Scientist: The target is a type II toxin-antitoxin system toxin of the RelE/ParE family, and the binder is a nanobody, numbered sequentially along its chain rather than by an antibody scheme.

Target sequence: MSSQDLTLPLRPFHEGAEFSLSFYERRGGASSIADFLAGLARKDRAVLAAHLERVAEHGPLYNPAKSTPLTSYDFLEFRGSGQQRVFWCYASGRRIVLLHGFTKKSSQTPRRELNRGERLRSELRSEIGE

Starting nanobody: QVQLVESGGGSVQAGGSLRLSCAASGRTSGIYAMAWFRQAPGKERENVAVIDWKVNYTYYAESVKGRFTISRDNAKNTVYLQMNSLKPEDTAVYYCAALVILDESLISGDTELYWGQGTQVTVSS

Computed backbone of the complex, before any changes:
């Protein structure tokens, strides 16, 4: 396991009083959530980043309407401005791992986005044991 | 629809304790979090504590951290608020709230917040 410690799958995003937030990042630097954030309009990114910062400082339940579960999934979603969504999960040690982001174009989350979330969650579980 | 019934309110001297309960009934399968809010006269309703309905993660307002504890009994669809070291500033109507996914067949469906009728807590010096 020591070689895996040299390339942790977590890129630090924000350290807060209650949680540290990280992006899931595959070896080689690929990060679905980082790509999503980079592609957002500046206004939408600023709103989402502000929410994530408050999550780090106070926990995701400070505004429980913006931190909702996904039925039958081992991850949850944050709700940004408009239709932005970020899939995330808890990890031990007061960590929150951001997995995947996308913009909804309808009232239902596309199956493709859920499948990506599941793959990333499963990869994370195998890398860190949870 | 979800119905929420609070109980356990009352009057107590400063430094005392009270335990509030809130039982949810009706269409409770969509509940994903439950919360306590409070409203003092002339003030806006404020979030006091929230508990996730599946995992043991909670939120507390800074003014109550270390003194209040939220807990749940999923089998009874009930949330509790243990309030210790009560201060006159804690005097308010306490409302139970439930956060509900309205259509569970939609994985990321619309949500709604349901409120109880409120229970009075009065802390005298």
């Amino acid at each position: 396991m020591s070689s895996q410690d040299l390339t942790l799958p977590l890129r630090p995003f924000h350290e807060g009083a209650e949680f540290s937030l990280s992006f899931y990042e595959r070896r080689g630097g690929a990060s679905s959530i980082a790509d999503f954030l980079a592609g957002l309009a500046r206004k939408d990114r600023a709103v989402l980043a502000a929410h994530l910062e408050r999550v780090a400082e106070h926990g995701p339940l400070y505004n429980p309407a913006k931190s909702t579960p996904l039925t039958s999934y081992d991850f949850l979603e944050f709700r940004g401005s408009g239709q932005q969504r970020v899939f995330w999960c808890y990890a031990s040690g007061r960590r929150i791992v951001l997995l995947h982001g996308f913009t909804k174009k309808s009232s239902q989350t596309p199956r493709r986005e859920l499948n990506r979330g599941e793959r990333l969650r499963s990869e994370l579980r195998s890398e860190i044991g949870e | 629809q979800v119905q929420l019934v609070e109980s356990g309110g009352g009057s107590v001297q400063a430094g005392g304790s009270l335990r509030l309960s809130c039982a949810a009934s009706g269409r409770t399968s969509g509940i994903y979090a439950m919360a306590w809010f409070r409203q003092a006269p002339g003030k806006e309703r404020e979030n006091v504590a929230v508990i996730d309905w599946k995992v043991n993660y909670t939120y507390y307002a800074e003014s109550v951290k270390g003194r209040f504890t939220i807990s749940r009994d999923n089998a009874k669809n009930t949330v509790y608020l243990q309030m210790n070291s009560l201060k006159p500033e804690d005097t308010a109507v306490y409302y139970c709230a439930a956060l509900v996914i309205l259509d569970e067949s939609l994985i990321s469906g619309d949500t709604e917040l349901y409120w109880g009728q409120g229970t009075q807590v009065t802390v005298s010096s």

What is the site like?

Colleague: It includes helical target residues such as L61, Y62, P64 and L114, strand residues such as P69, R79 and Y90, and a loop carrying K104, Q108 and T109. Every structure and outcome here comes from computation, with nothing measured in an experiment.

Scientist: What does S108G, in CDR3, do?

Colleague: Predicted binding is stronger, so the mutation is carried forward. The serine's hydrogen bond to target E77 goes, but the glycine backbone keeps the bond to target K104 and adds one to R79. Next door, binder I107 gains backbone bonding to target T109, though some packing on target P69 and L70 is lost. Glycine's flexibility may let the loop line up its backbone with these partners.

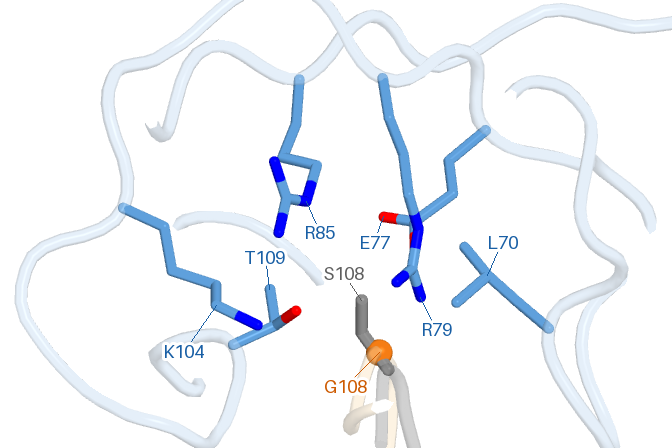
S108G is shown near target E77, R79, K104 and T109, with the old side chain gray, the new one orange and target residues blue. Each close-up shows one of several predicted models, with close polar atoms joined by dashes; the text follows the consensus of the predictions, so the two can differ.

Scientist: And Y59V+L99I, in CDR2 and CDR3?

Colleague: The modelled interaction gets much weaker. In the best design so far, binder Y59 lies against target H58, L61 and Y62, and binder L99 against target P64 and A65. The variant cannot be placed reliably, so its contacts are unknown, and this design doesn't separate the two mutations.

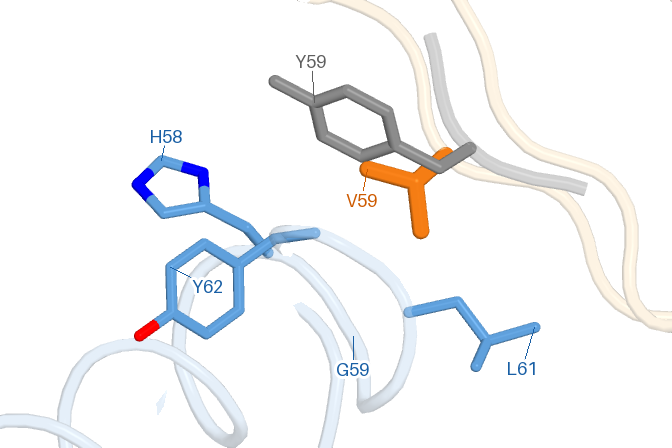
Y59V is shown with target H58, L61 and Y62.

Scientist: What about Y59Q alone?

Colleague: Predicted binding is far weaker, again without a dependable pose. Glutamine can form hydrogen bonds, but it presumably cannot replace the broad ring that tyrosine lays against the target helix.

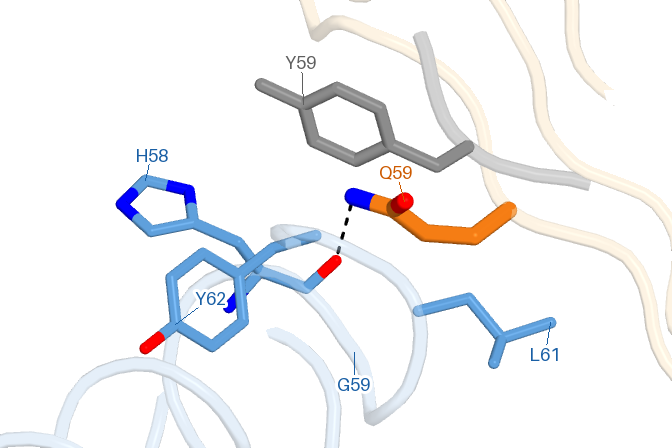
Y59Q appears beside target H58, L61 and Y62.

Scientist: How does I107S fare in CDR3?

Colleague: It makes the modelled interaction much weaker. Isoleucine nestles against target Y73 and L114 while its backbone bonds to T109. Serine keeps only the Y73 contact, and binder L99 also loses target A65. A hydrophobic side chain here probably anchors the loop where its backbone can bond.

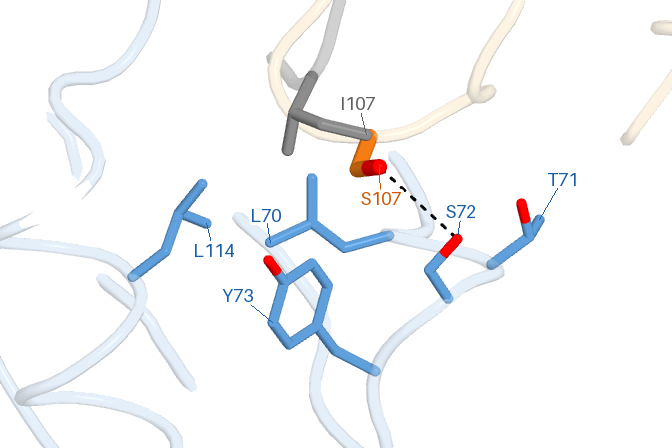
I107S is shown among target L70, Y73 and L114.

Scientist: What happens with D52V, in CDR2?

Colleague: Predicted binding becomes far weaker. The aspartate only grazes target L61, yet with valine there is no trustworthy pose. So slight a contact doesn't explain the loss; the aspartate may help shape CDR2.

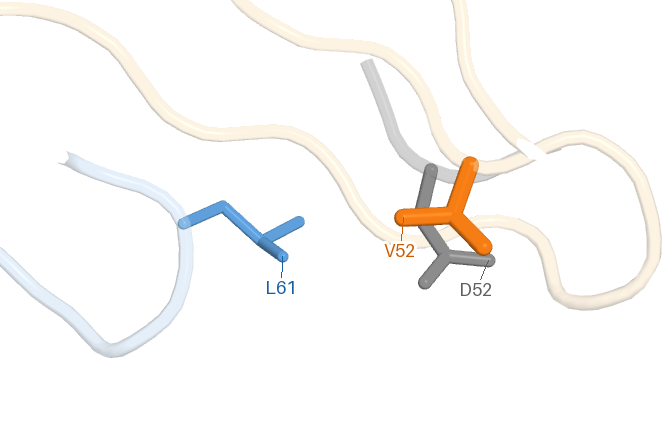
D52V is drawn next to target L61.

Scientist: And Y57H, in the same loop?

Colleague: The modelled interaction gets stronger, making S108G+Y57H the best design so far. The tyrosine only brushes target L61 and Y90, whereas histidine rests against Y90 and hydrogen-bonds to it. Its smaller ring seems to put a nitrogen at a suitable distance for that bond.

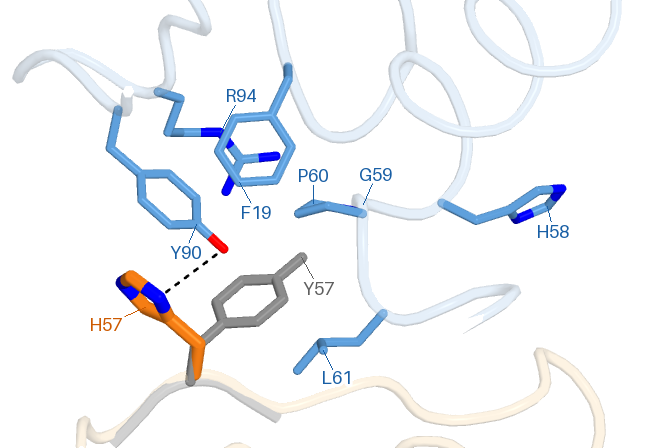
Y57H is shown with target F19, L61 and Y90.

Scientist: What does E104P do in CDR3?

Colleague: Predicted binding is about the same, and the mutation isn't kept. Neither glutamate nor proline makes a lasting contact with the target, which may be why losing the charge and restricting the backbone matter so little.

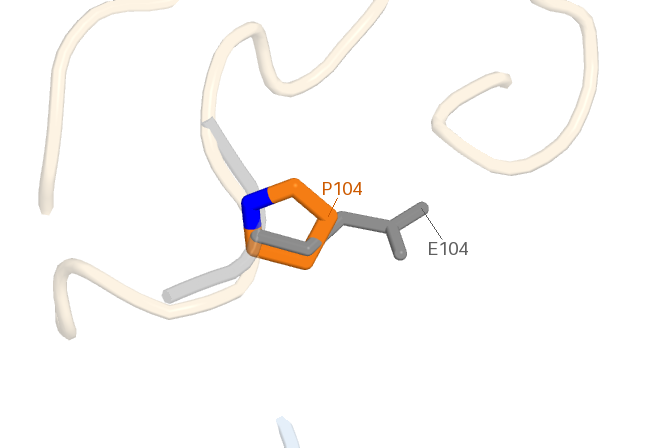
E104P is shown with no target residue near enough to draw.

Scientist: How about Y32Q+S105G, in CDR1 and CDR3?

Colleague: That pair gives much weaker predicted binding, and the nanobody's placement becomes uncertain. Binder Y32 hydrogen-bonds to the backbone of target P64 and leans on T68 and P69, while binder S105 just skims target Q108. The tyrosine has more to lose, but neither mutation is tested alone.

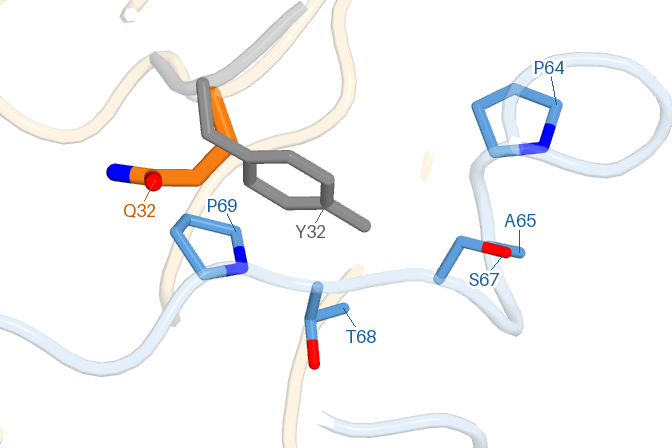
Y32Q is shown near target P64, T68 and P69, with the variant laid onto the earlier design's pose.

Scientist: What comes of G109N, in CDR3?

Colleague: The modelled interaction gets far weaker. Asparagine retains glycine's backbone bond to target R79 and adds packing on L70, and binder I101 reaches target P69. However, binder I107 loses a backbone bond to target T109, and binder G108 loses its bond to target K104. The added side chain appears to disturb its neighbors more than the new packing repays.

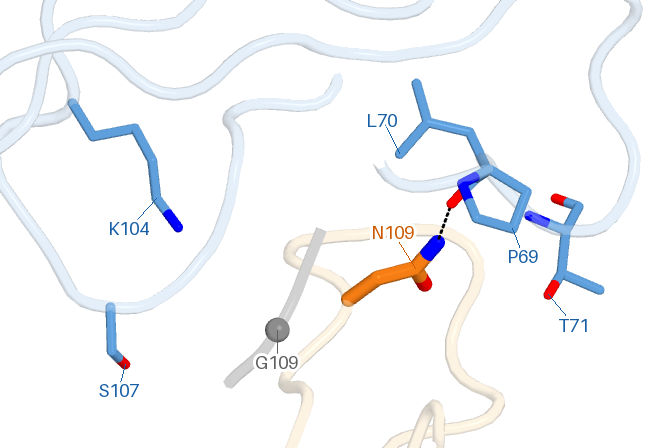
G109N appears with target P69, L70 and K104.

Scientist: And I107V?

Colleague: Predicted binding is essentially unchanged, so isoleucine stays. Valine still touches target Y73 and L114 and keeps the backbone bonding to T109, though not to Q108. Both side chains are hydrophobic and branch at the beta carbon, which may explain why valine serves where serine doesn't.

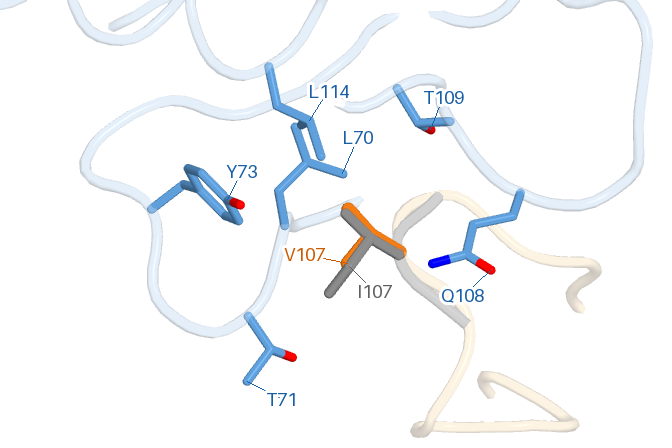
I107V is shown with target Y73, T109 and L114.

Scientist: Back in CDR2, what about H57W?

Colleague: Predicted binding is much weaker, with no reliable pose to inspect. Histidine both packs against target Y90 and bonds to it, and tryptophan's double ring may be too large to do the same. That fits histidine also outperforming the larger tyrosine.

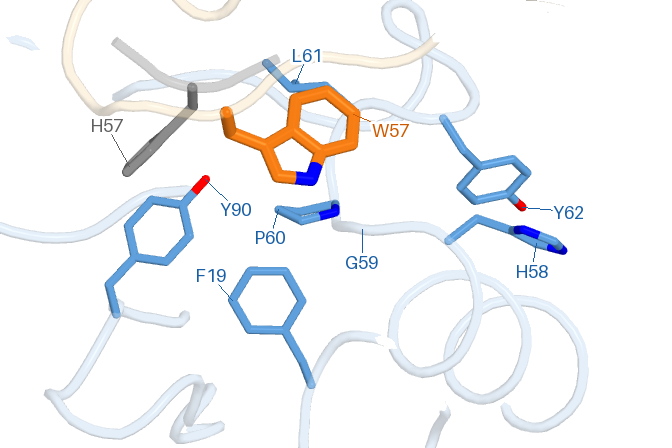
H57W is drawn among target F19, L61 and Y90.

Scientist: What does I51L, also in CDR2, do?

Colleague: It leaves the modelled interaction far weaker. Neither residue steadily touches the target, yet binder Y32 loses its bond to target P64 and binder G108 its bond to target R79, while binder K54 gains contact with target P69. The effect looks indirect, perhaps through packing inside the nanobody.

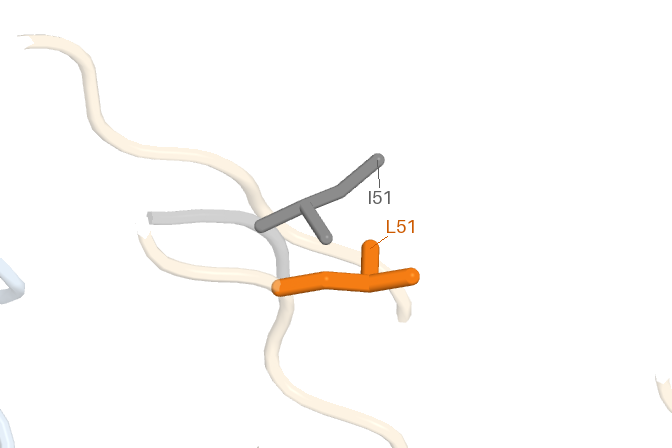
I51L is shown without target residues, as none is close enough.

Scientist: And V55Q+L99W, in CDR2 and CDR3?

Colleague: Predicted binding is stronger, and both join the best design so far. Glutamine lightly touches target Y90, where valine has no stable contact. Tryptophan covers target P64 and A65 as leucine does, and now binder Y32 and A33 also press on target P64, and binder D52 on target L61. The larger ring may tighten the fit around that proline, but the credit belongs to the pair.

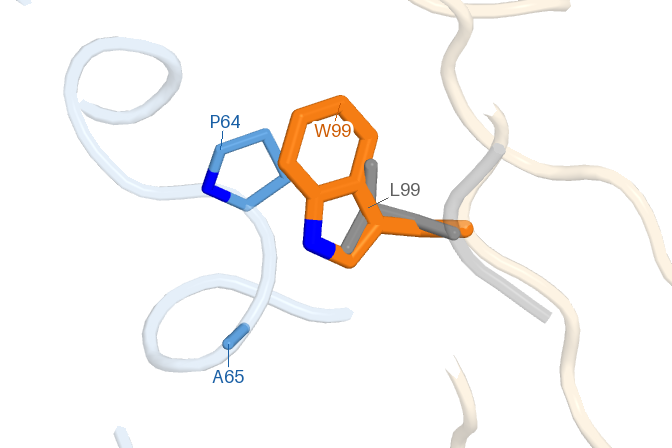
L99W is shown against target P64 and A65.

Scientist: How does Y59E fare on that background?

Colleague: The modelled interaction gets weaker, so tyrosine stays. Its packing on target H58, L61 and Y62 gives way to glutamate contacts with G59, P60 and L61, plus hydrogen bonds to the backbone of L61 and Y62. Binder H57 gains target F19 and L61, but binder D52 loses target L61 and binder I107 loses target Y73. New polar bonds apparently don't make up for the ring.

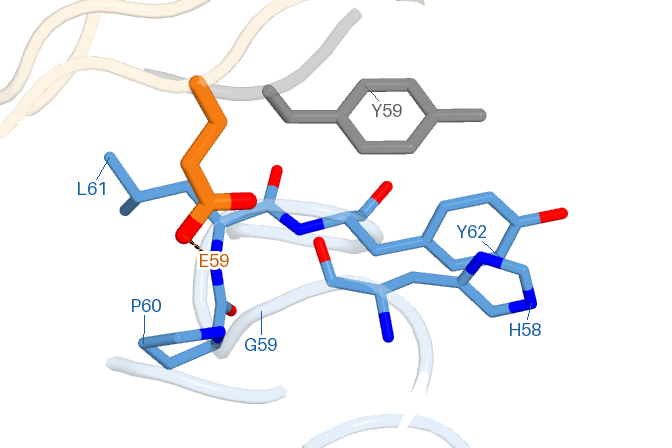
Y59E appears alongside target H58 through Y62.

Scientist: What about A33M+D52T, in CDR1 and CDR2?

Colleague: Predicted binding is far weaker, and the nanobody shifts on the target. Alanine sits on target P64, whereas methionine meets P69, and threonine loses aspartate's contact with L61. Binder Y32 lets go of target P64 and T68, while framework residues F37 and N47 settle on target P64 and L61. Methionine may be too long for the original fit, though either mutation could be responsible.

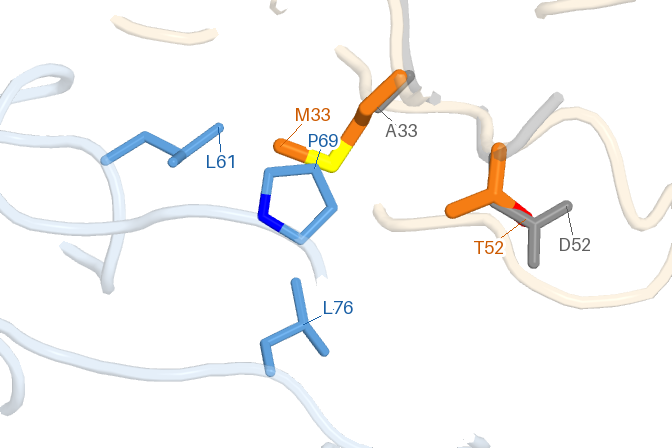
A33M+D52T is shown near target L61, P69 and L76, with the old binder laid onto the new pose.

Scientist: And T58G+I107L, in CDR2 and CDR3?

Colleague: Together they make the modelled interaction much weaker. Binder position 58 has only glancing contacts either way. Leucine merely grazes target K104, giving up isoleucine's hold on Y73, L114 and T109, and binder G108 loses its bond to target K104. Leucine's different branching may fit poorly, but a glycine that loosens CDR2 could also contribute.

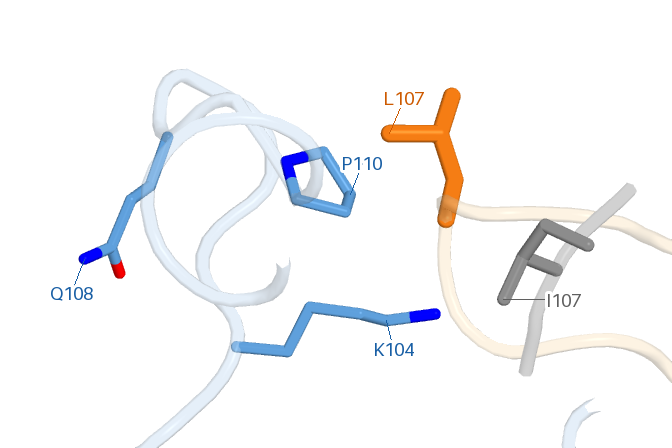
I107L is shown near target K104, Q108 and P110, with the old binder laid onto the new pose.

Scientist: What happens with G108K?

Colleague: Predicted binding is weaker. Lysine lies against target S107, but glycine's backbone bonds to R79 and K104 are gone, and binder L106 and I107 lose packing too. A long, positive side chain probably suits neither the loop's shape nor those positive target neighbors.

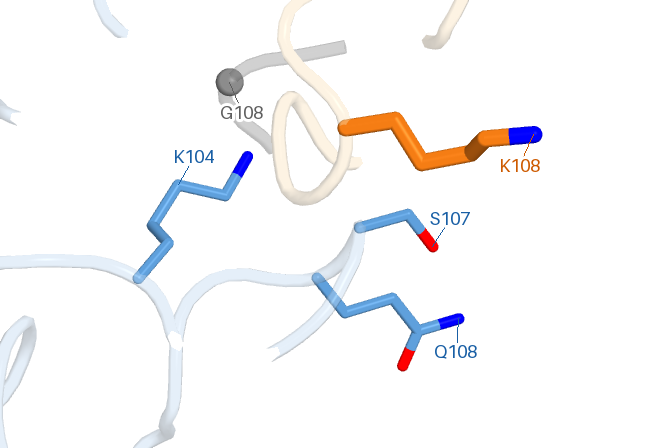
G108K is shown near target K104, S107 and Q108, with the old binder laid onto the new pose.

Scientist: And W99K, in CDR3?

Colleague: The modelled interaction becomes far weaker, and no convincing pose emerges. Tryptophan covers the nonpolar target residues P64 and A65, which likely offer little to compensate for burying a charged lysine.

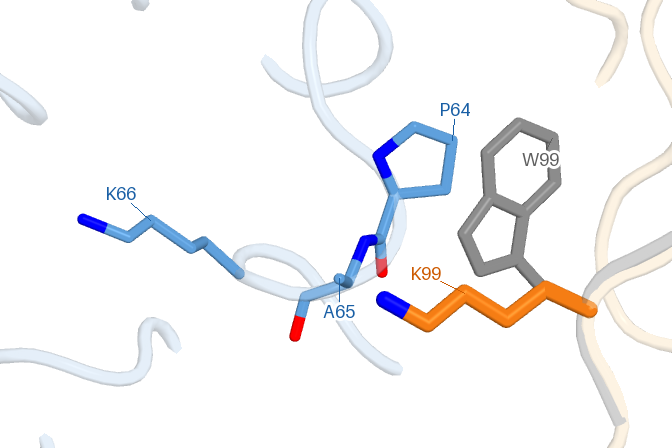
W99K is shown near target P64, A65 and K66, with the variant laid onto the earlier design's pose.

Scientist: Which design is best overall?

Colleague: It is S108G+Y57H+V55Q+L99W. Its predicted binding is much stronger than the starting nanobody's, and its interface is modelled with confidence.

Final sequence: QVQLVESGGGSVQAGGSLRLSCAASGRTSGIYAMAWFRQAPGKERENVAVIDWKQNHTYYAESVKGRFTISRDNAKNTVYLQMNSLKPEDTAVYYCAAWVILDESLIGGDTELYWGQGTQVTVSS

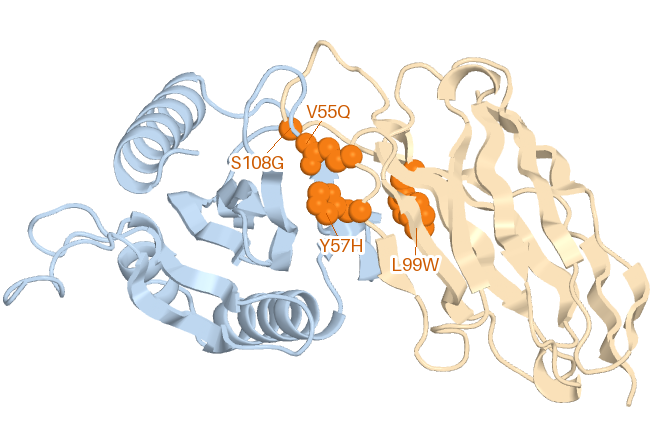
The whole final complex is shown with the target pale blue, the binder pale orange and the side chains that differ from the start as orange spheres.

Scientist: So what does this target want from a binder?

Colleague: The predictions favor rings around the target's helical patch: binder Y59 against target H58, L61 and Y62, and binder Y32 and W99 around target P64, with the small binder A33 alongside. The support for Y32, A33 and tryptophan over leucine comes only from paired mutations. At target Y90, they favor a compact, hydrogen-bonding histidine at binder position 57.

In CDR3, they favor isoleucine or valine at 107 against target Y73 and L114, followed by glycines at 108 and 109, so that this stretch of backbone can bond to target R79, K104 and T109. They disfavor replacing binder Y59, tryptophan at 57, serine at 107, lysine at 99, and adding side chains at either glycine. They also favor leaving binder I51 and D52 alone, since even residues with little direct contact can matter greatly to the modelled interaction.